The site on this LysR-family helix-turn-helix regulator from Paracidovorax cattleyae poses a mixed chemical problem. Nonpolar side chains on its helices and strands lie among arginines, glutamates and exposed backbone, so a binder has to cover greasy surface without leaving buried polar groups unpaired. The binder here was a nanobody. All effects on binding described below came from structure prediction, as did the contacts, and none was measured at the bench.

The target, possibly one domain of the full protein: MASMYLPHLAYLRAVIEHGSFAAAARVCGVSQPAVSHGMRMLQARFDAPLLVREGRRRVPTELALRVAAESRPLAEGIEALVPGGQGRHPAAPGCCAPA

The starting nanobody: QVQLQESGGGLVQAGGSLRLSCAASGSISSHSRMDWDRQAPGKQRELVATIIGNVFIRYADSVKGRFTISRDNAKNTVYLQMNSLKPEDTAVYYCNARLFDVDGPPEEYWGQGTQVTVSS

Modelled complex:
């Protein structure tokens, strides 16, 4: 199975943690269209929706929550392999700007 | 249209335990973000724990291993189990809910807070 594109997973985590495309874009330092595009690419990859309409709002699906939760330790595990660059900060992780 | 009510605070000896509850009245979906924050006298409010759905859980470093957040969606309630309490955990603890809207700002609601005092 081909690996998932890590920046799109980071966008998903930021959307989940910060609650909107605009907030995720700000935290990740990318445009809102880039976040939206990444979400569409992940939906195509999973062949399943990551967002669903609930009344007037679009909210994450259960799959989106699970992908966000499971992708974080994978990202942290990969970052732990990077030589010499690990700083610990008390701030909650944003979008995955690598350390 | 959402009201949050904290309970379970009180006075406890160092090393003791408390369990806080945050009951929501109104529509809170199971995928909403629920936080516990705290504010000690003279300090800024700080995030203690976050739960999103039932699977995305995070803690402040100062409470990892001692505090556990959980939620019961059937009861519309979030819990904070606080073990091995220290005097520096003394604060007002607040419940916060954020309702998702990926196209706009999330709606945010706060409870009134519950006092936790840890005596040495």
């Amino acid at each position: 199975m081909a690996s998932m594109y890590l920046p799109h997973l980071a966008y998903l985590r930021a959307v989940i943690e910060h609650g909107s495309f605009a907030a995720a874009a700000r935290v990740c330092g990318v445009s809102q269209p880039a976040v939206s595009h990444g979400m569409r690419m992940l939906q195509a990859r999973f062949d399943a929706p990551l967002l669903v309409r609930e009344g007037r709002r679009r909210v994450p699906t259960e799959l989106a929550l699970r992908v966000a939760a499971e992708s974080r330790p994978l990202a942290e595990g990969i970052e732990a392999l990077v030589p010499g660059g690990q700083g610990r900060h008390p701030a909650a992780p944003g979008c995955c700007a690598p350390a | 249209q959402v009201q949050l009510q904290e309970s379970g605070g009180g006075l406890v000896q160092a090393g003791g335990s408390l369990r806080l509850s945050c009951a929501a009245s109104g529509s809170i979906s199971s995928h909403s973000r629920m936080d516990w924050d705290r504010q000690a006298p003279g300090k800024q409010r700080e995030l203690v724990a976050t739960i999103i759905g039932n699977v995305f859980i995070r803690y402040a470093d100062s409470v990892k291993g001692r505090f556990t957040i959980s939620r019961d969606n059937a009861k519309n309630t979030v819990y904070l189990q606080m073990n091995s309490l220290k005097p520096e955990d003394t604060a007002v603890y607040y419940c916060n809910a954020r309702l998702f809207d990926v196209d706009g700002p999330p709606e945010e609601y706060w409870g009134q807070g519950t006092q936790v005092t840890v005596s040495s």

Numbering runs sequentially along each chain and follows no antibody scheme. Every swap was made in the nanobody, and each trial was built on and compared with the reference, meaning the best design up to that point.

Trial 1 was His31→Phe in CDR1, where the histidine rested against target Leu65. Predicted affinity was essentially unchanged, and the swap was not kept. The phenylalanine reached target Pro60 as well as Leu65, so touching more nonpolar surface brought no evident benefit here.

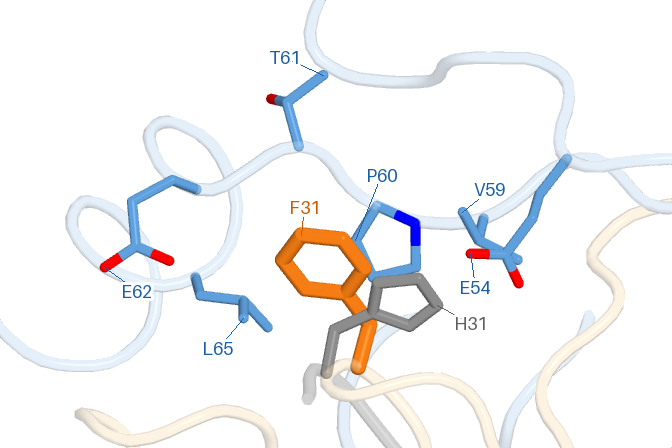
His31→Phe near target Pro60, Glu62 and Leu65, with the old side chain gray, the new one orange and target residues blue. Only one of the repeated predictions is pictured each time, with dashes for its possible hydrogen bonds; a bond that most other predictions lack is treated as absent in the text.

Trial 2 combined Ser29→Thr and Arg33→Leu in CDR1 with Gly53→Leu in CDR2. Ser29 and Gly53 grazed target Glu54 and Leu65, respectively, while Arg33 hydrogen-bonded to the backbone of target Glu17. The variant was level with the reference by the score and was set aside. Binder Thr29 and His31 both hydrogen-bonded to target Glu54, and Leu53 settled on target Leu65, but the Arg33 bond was gone and binder Ile52 left target Ile16. Gains and losses may have cancelled.

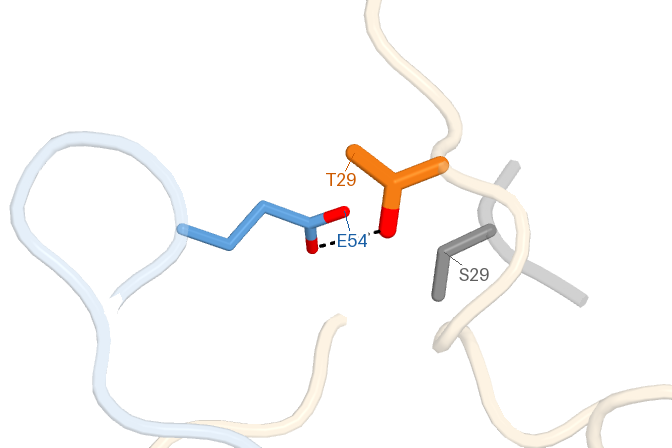
Ser29→Thr beside target Glu54.

Trial 3 made Ile52→Lys in CDR2, replacing a side chain that lay against target Ile16 and Leu65. Predicted affinity fell sharply, and the nanobody could not be placed reliably on the target. A likely reason is the cost of stripping water from a charged amine to set it on a nonpolar patch.

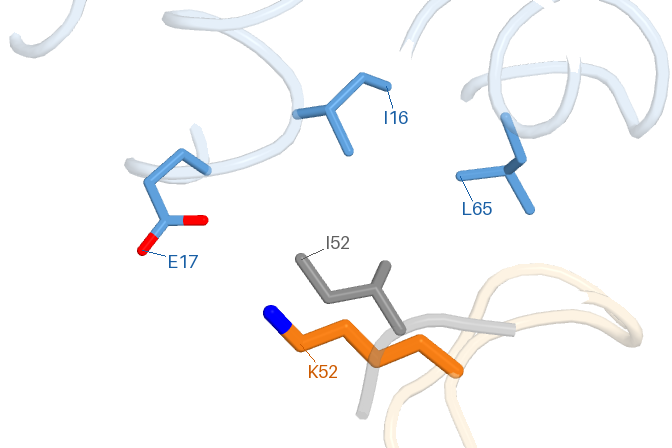
Ile52→Lys with target Ile16, Glu17 and Leu65.

Trial 4 put Ile52→Leu at the same contact with target Ile16 and Leu65. This design was predicted to bind worse, so isoleucine stayed. Leucine met both partners, but binder Phe56 lost touch with target Ala68. The two isomers differ only in branching, which suggests that this position reads shape as well as hydrophobicity.

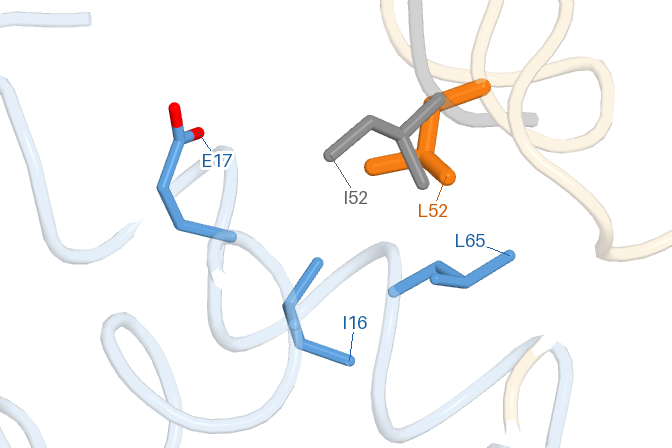
Ile52→Leu with target Ile16, Glu17 and Leu65.

Trial 5 was Phe100→His in CDR3, where the phenyl ring sat among target Val15, Ile16, Gly19, Val59 and Pro60. Predicted affinity rose, and this became the reference. Histidine kept all those neighbors except Val15 and hydrogen-bonded to the backbone of target Ile16, while its own backbone bonded to target Arg57. Binder His31 and Pro106 also picked up target Glu62 and Ser20, respectively. Imidazole probably suited the pocket because it is a flat ring that can also satisfy a polar backbone group.

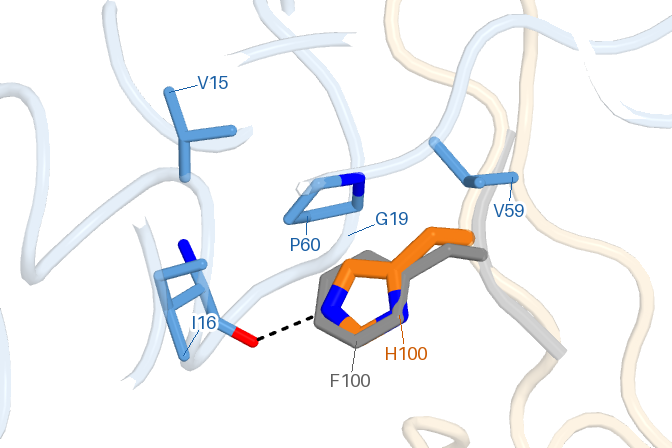
Phe100→His among target Val15, Ile16, Gly19, Val59 and Pro60.

Trial 6 introduced Glu107→Pro in CDR3. The glutamate had formed a salt bridge with target Arg57 in the starting design, but only brushed it in the current reference. The swap was expected to enhance affinity and was carried forward. Proline lay against that arginine, and binder Ile52 gained contact with target Glu17. With the ion pair already gone there was probably little to lose, and proline may have steadied the loop.

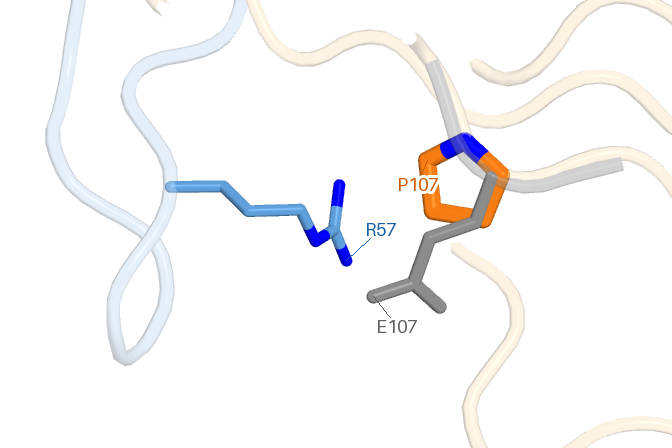
Glu107→Pro next to target Arg57.

Trial 7 tested Arg33→Asn, at the residue bonded to the backbone of target Glu17. It was inferior by the score and was dropped. Asparagine hydrogen-bonded to the backbones of target Ile16 and Glu17, but binder His31 lost a bond it had by then formed to the backbone of target Pro60. Since leucine at position 33 had been tolerated alongside other swaps, that indirect loss may explain more than the missing charge does.

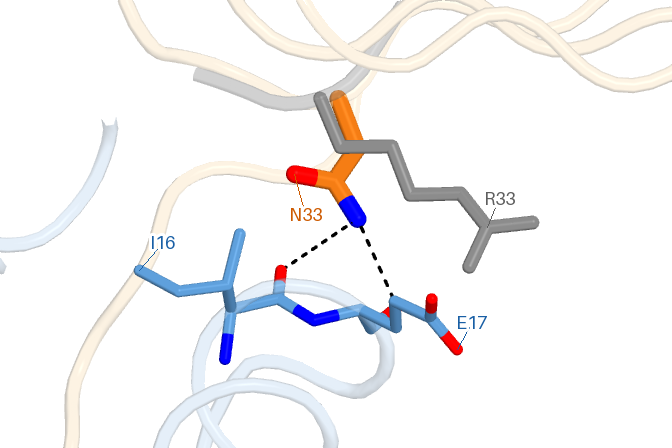
Arg33→Asn beside target Ile16 and Glu17.

Trial 8 brought together Ser29→Asn, Ile57→Leu and Asp101→Arg, one in each CDR. The first two positions only skimmed target Glu54 and Arg72, whereas Asp101 made a main-chain hydrogen bond with target Gly19 and leaned on target Arg57. The variant was predicted to bind far worse, and no dependable bound arrangement emerged. Repulsion between the new arginine and target Arg57 is plausible, though that swap was not tested alone.

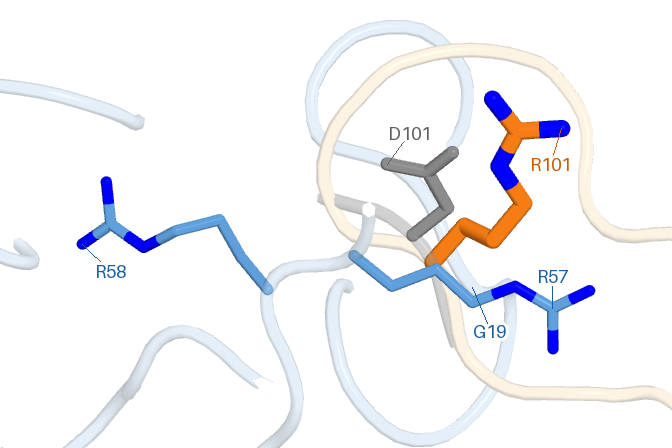
Asp101→Arg with target Gly19, Arg57 and Arg58.

Trial 9 comprised Ser29→Lys, His31→Ile and, in CDR2, Phe56→Gln. Ser29 lay at the fringe of target Glu54, His31 bonded to the target Pro60 backbone and touched Glu62 and Leu65, and Phe56 covered target Glu17, Ala68, Ala69 and Arg72. Predicted affinity fell, and the reference stood. Lys29 remained peripheral, Ile31 found no stable partner, and Gln56 held only target Ala69. Those losses apparently outweighed a new salt bridge from binder Arg33 to target Glu17, but no single swap can be blamed.

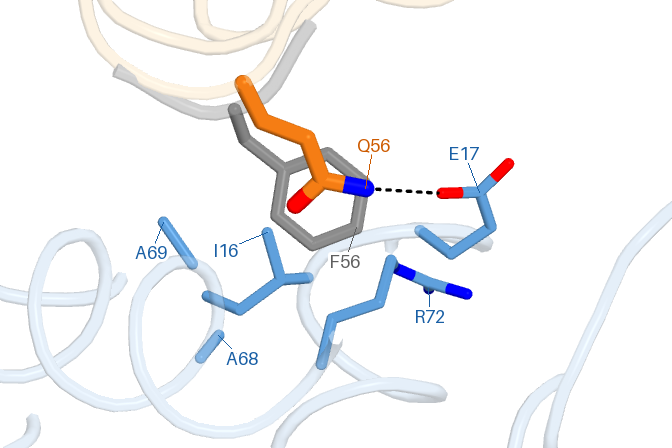
Phe56→Gln near target Glu17, Ala68, Ala69 and Arg72.

Trial 10 was Arg58→Phe in CDR2. This binder arginine paired with target Glu17 and bonded to the backbone of target Ala97, but also pressed against the like-charged target Arg72. Predicted affinity held about steady, so arginine remained. The phenyl ring contacted target Glu17, Arg72 and Pro93, and relief from repulsion may have offset the lost polar bonds.

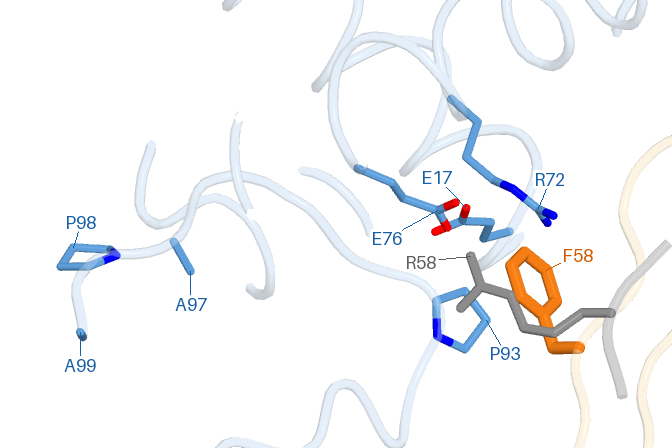
Binder Arg58→Phe with target Glu17, Arg72, Pro93 and Ala97.

Trial 11 took Ile57→Leu by itself, at a position that scarcely reached target Arg72. The result was comparable by the score and was not adopted. Leucine was equally remote from the target, which points to the other swaps, or the combination, as the source of trouble in trial 8.

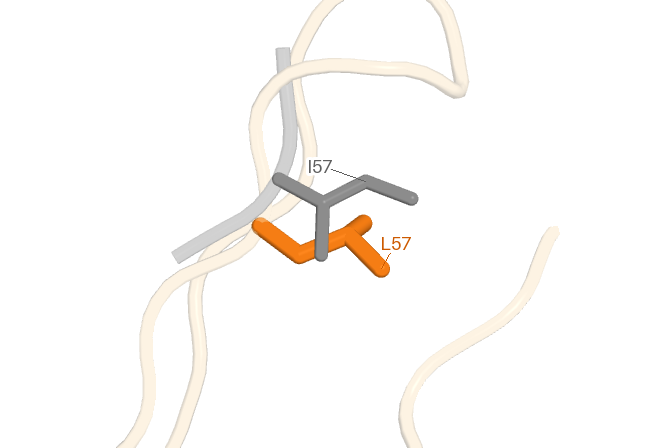
Ile57→Leu, with no target residue near enough to be drawn.

Trial 12 made Pro107→Leu where proline rested on target Arg57. The swap was expected to reduce affinity, and proline was retained. Leucine still met that arginine, although binder His31 lost its bond to the target Pro60 backbone. Proline had now outdone both glutamate and leucine, consistent with a role in restraining the loop.

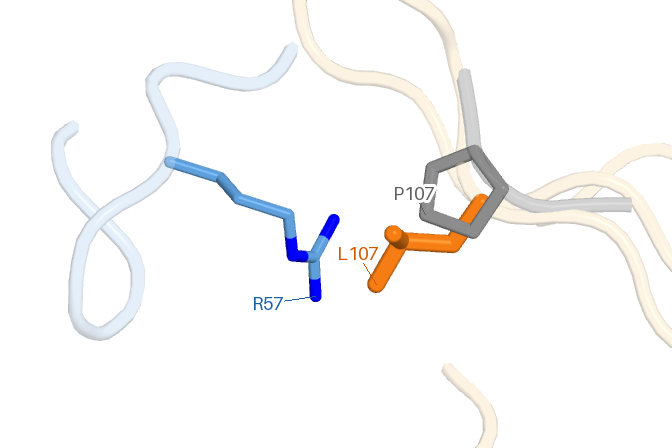
Pro107→Leu next to target Arg57.

Trial 13 joined Gly53→Asn and Phe56→Ile with Asp103→Arg in CDR3. Gly53 hardly met target Leu65, Phe56 spanned target Glu17 and the helix bearing Ala69, and Asp103 formed a salt bridge with target Arg58. Predicted affinity fell steeply, leaving no trustworthy complex to inspect. Turning an attractive charge pair into a repulsive one is the obvious suspect, but the CDR2 swaps could have contributed.

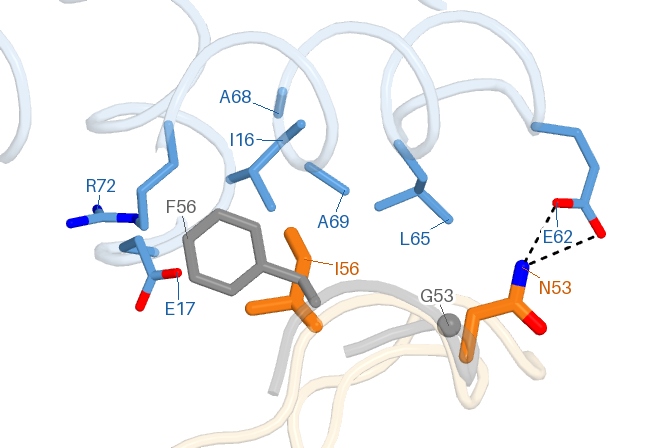
Phe56→Ile and Gly53→Asn near target Glu17, Leu65, Ala69 and Arg72.

Trial 14 combined Ser29→Val, Phe56→Val and, in CDR3, Arg98→Leu. Ser29 was marginal to target Glu54 and Arg98 to target Glu17 and His18, while Phe56 still had its broad footprint around target Ala69. This design was predicted to bind better and became the reference. Val29 had no lasting contact, Val56 touched only target Ala69, and Leu98 lay against target His18. Binder Arg33 gained a salt bridge with target Glu17, and binder His31 moved from target Pro60, Glu62 and Leu65 to Glu54 and Val59.

The same salt bridge and smaller footprint at position 56 had appeared in trial 9 with the opposite outcome. That makes Leu98 an appealing explanation, but the gain can only be assigned to the three swaps together.

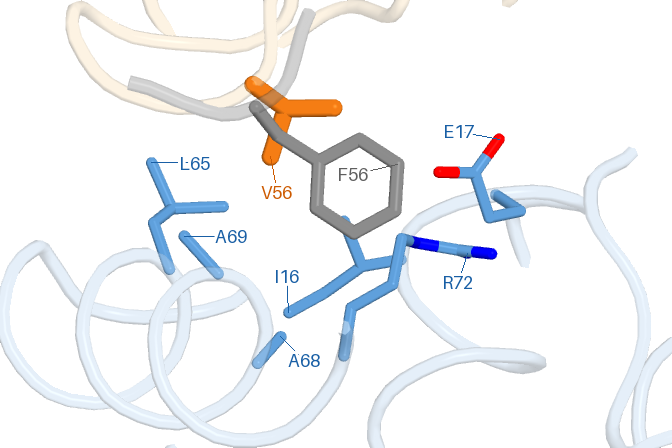
Phe56→Val near target Glu17, Ala68, Ala69 and Arg72.

Trial 15 tested Val55→Tyr in CDR2 with Val102→Thr and Gly104→Asp in CDR3. Val55 sat on target Leu65, Arg66 and Ala69, and Gly104 grazed target Ser20. Val102 made main-chain hydrogen bonds with target Phe21 and Arg58 and nestled against both and Leu51. The variant was far inferior by the score. Tyr55 hydrogen-bonded to target Glu62 and Asp104 paired with target Arg26, but Thr102 lost the main-chain bonds and touched only target Arg58. Binder His100 also lost target Val59, and the Arg33 salt bridge broke. The new polar contacts probably could not make up for an unseated CDR3.

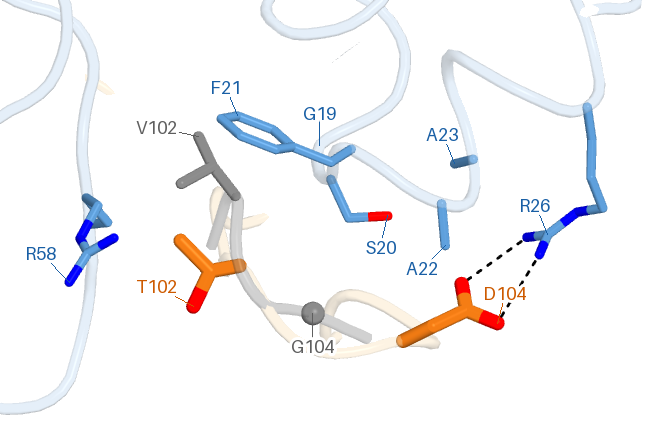
Val102→Thr and Gly104→Asp with target Ser20, Phe21, Arg26 and Arg58.

Trial 16 was Leu99→Met in CDR3, where leucine lay along target Arg57. The design was predicted to bind about as well, and leucine stayed. Methionine made only a glancing contact with the arginine, suggesting that close packing here mattered little.

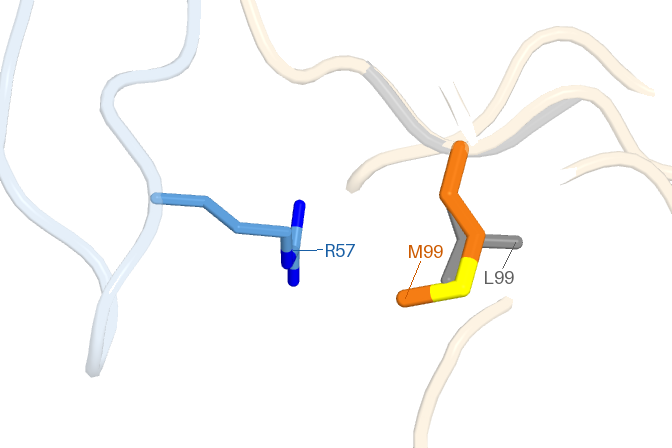
Leu99→Met beside target Arg57.

Trial 17 grouped Val55→Ala, Leu98→Pro and Asp101→Asn. Val55 contacted target Leu65, Arg66 and Ala69, Leu98 met target His18, and Asp101 bonded to target Gly19 while touching Arg57. The set was expected to reduce affinity greatly and gave no credible binding geometry, so contacts cannot explain it. Less nonpolar bulk, a proline distorting the base of CDR3 and a lost negative charge are all possible causes.

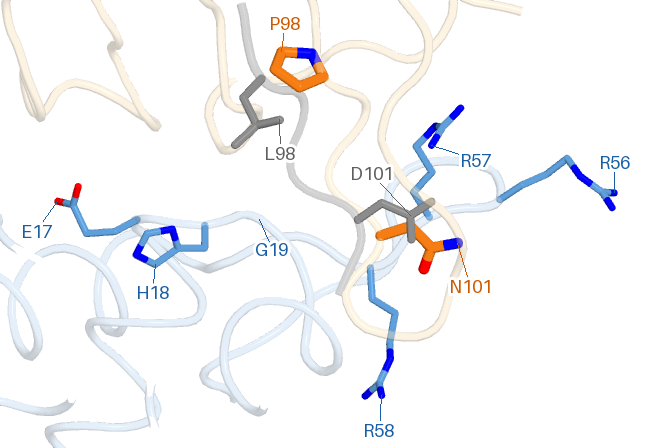
Asp101→Asn and Leu98→Pro near target His18, Gly19 and Arg57.

The best design overall came from trial 14 and carried Ser29→Val, Phe56→Val, Arg98→Leu, Phe100→His and Glu107→Pro. It was predicted to bind far better than the starting nanobody, with a confidently modelled interface.

Its sequence: QVQLQESGGGLVQAGGSLRLSCAASGSIVSHSRMDWDRQAPGKQRELVATIIGNVVIRYADSVKGRFTISRDNAKNTVYLQMNSLKPEDTAVYYCNALLHDVDGPPPEYWGQGTQVTVSS

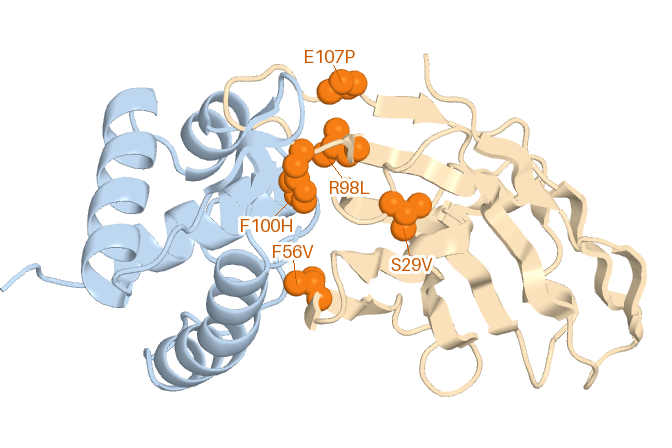
The whole final complex, with the target pale blue, the binder pale orange and side chains that differ from the start as orange spheres.

For this target, the predictions favored a CDR3 that engages the backbone. That meant a hydrogen-bonding ring, His100, in the pocket formed by target Ile16, Gly19, Val59 and Pro60, followed by main-chain bonds from Asp101 and Val102. The valine supplied compact nonpolar bulk against target Phe21 and Leu51, and Asp103 supplied a negative charge for target Arg58. Proline was preferred at binder position 107, perhaps for loop shape, since it was not among the final contacts.

Around that core, the favored binder had aliphatic side chains: Ile52 on target Ile16, Val55 and Val56 on the helix around target Ala69, and Leu98 on target His18. Binder Arg33 and Arg58 paired with target Glu17, although the latter was replaceable, as were Ile57 and Leu99. The predictions argued against lysine or altered branching at binder position 52 and asparagine at 33. On the weaker evidence of combined swaps, they also argued against positive charge at 101 or 103, and against trading the backbone bonds of CDR3 for polar contacts at the rim.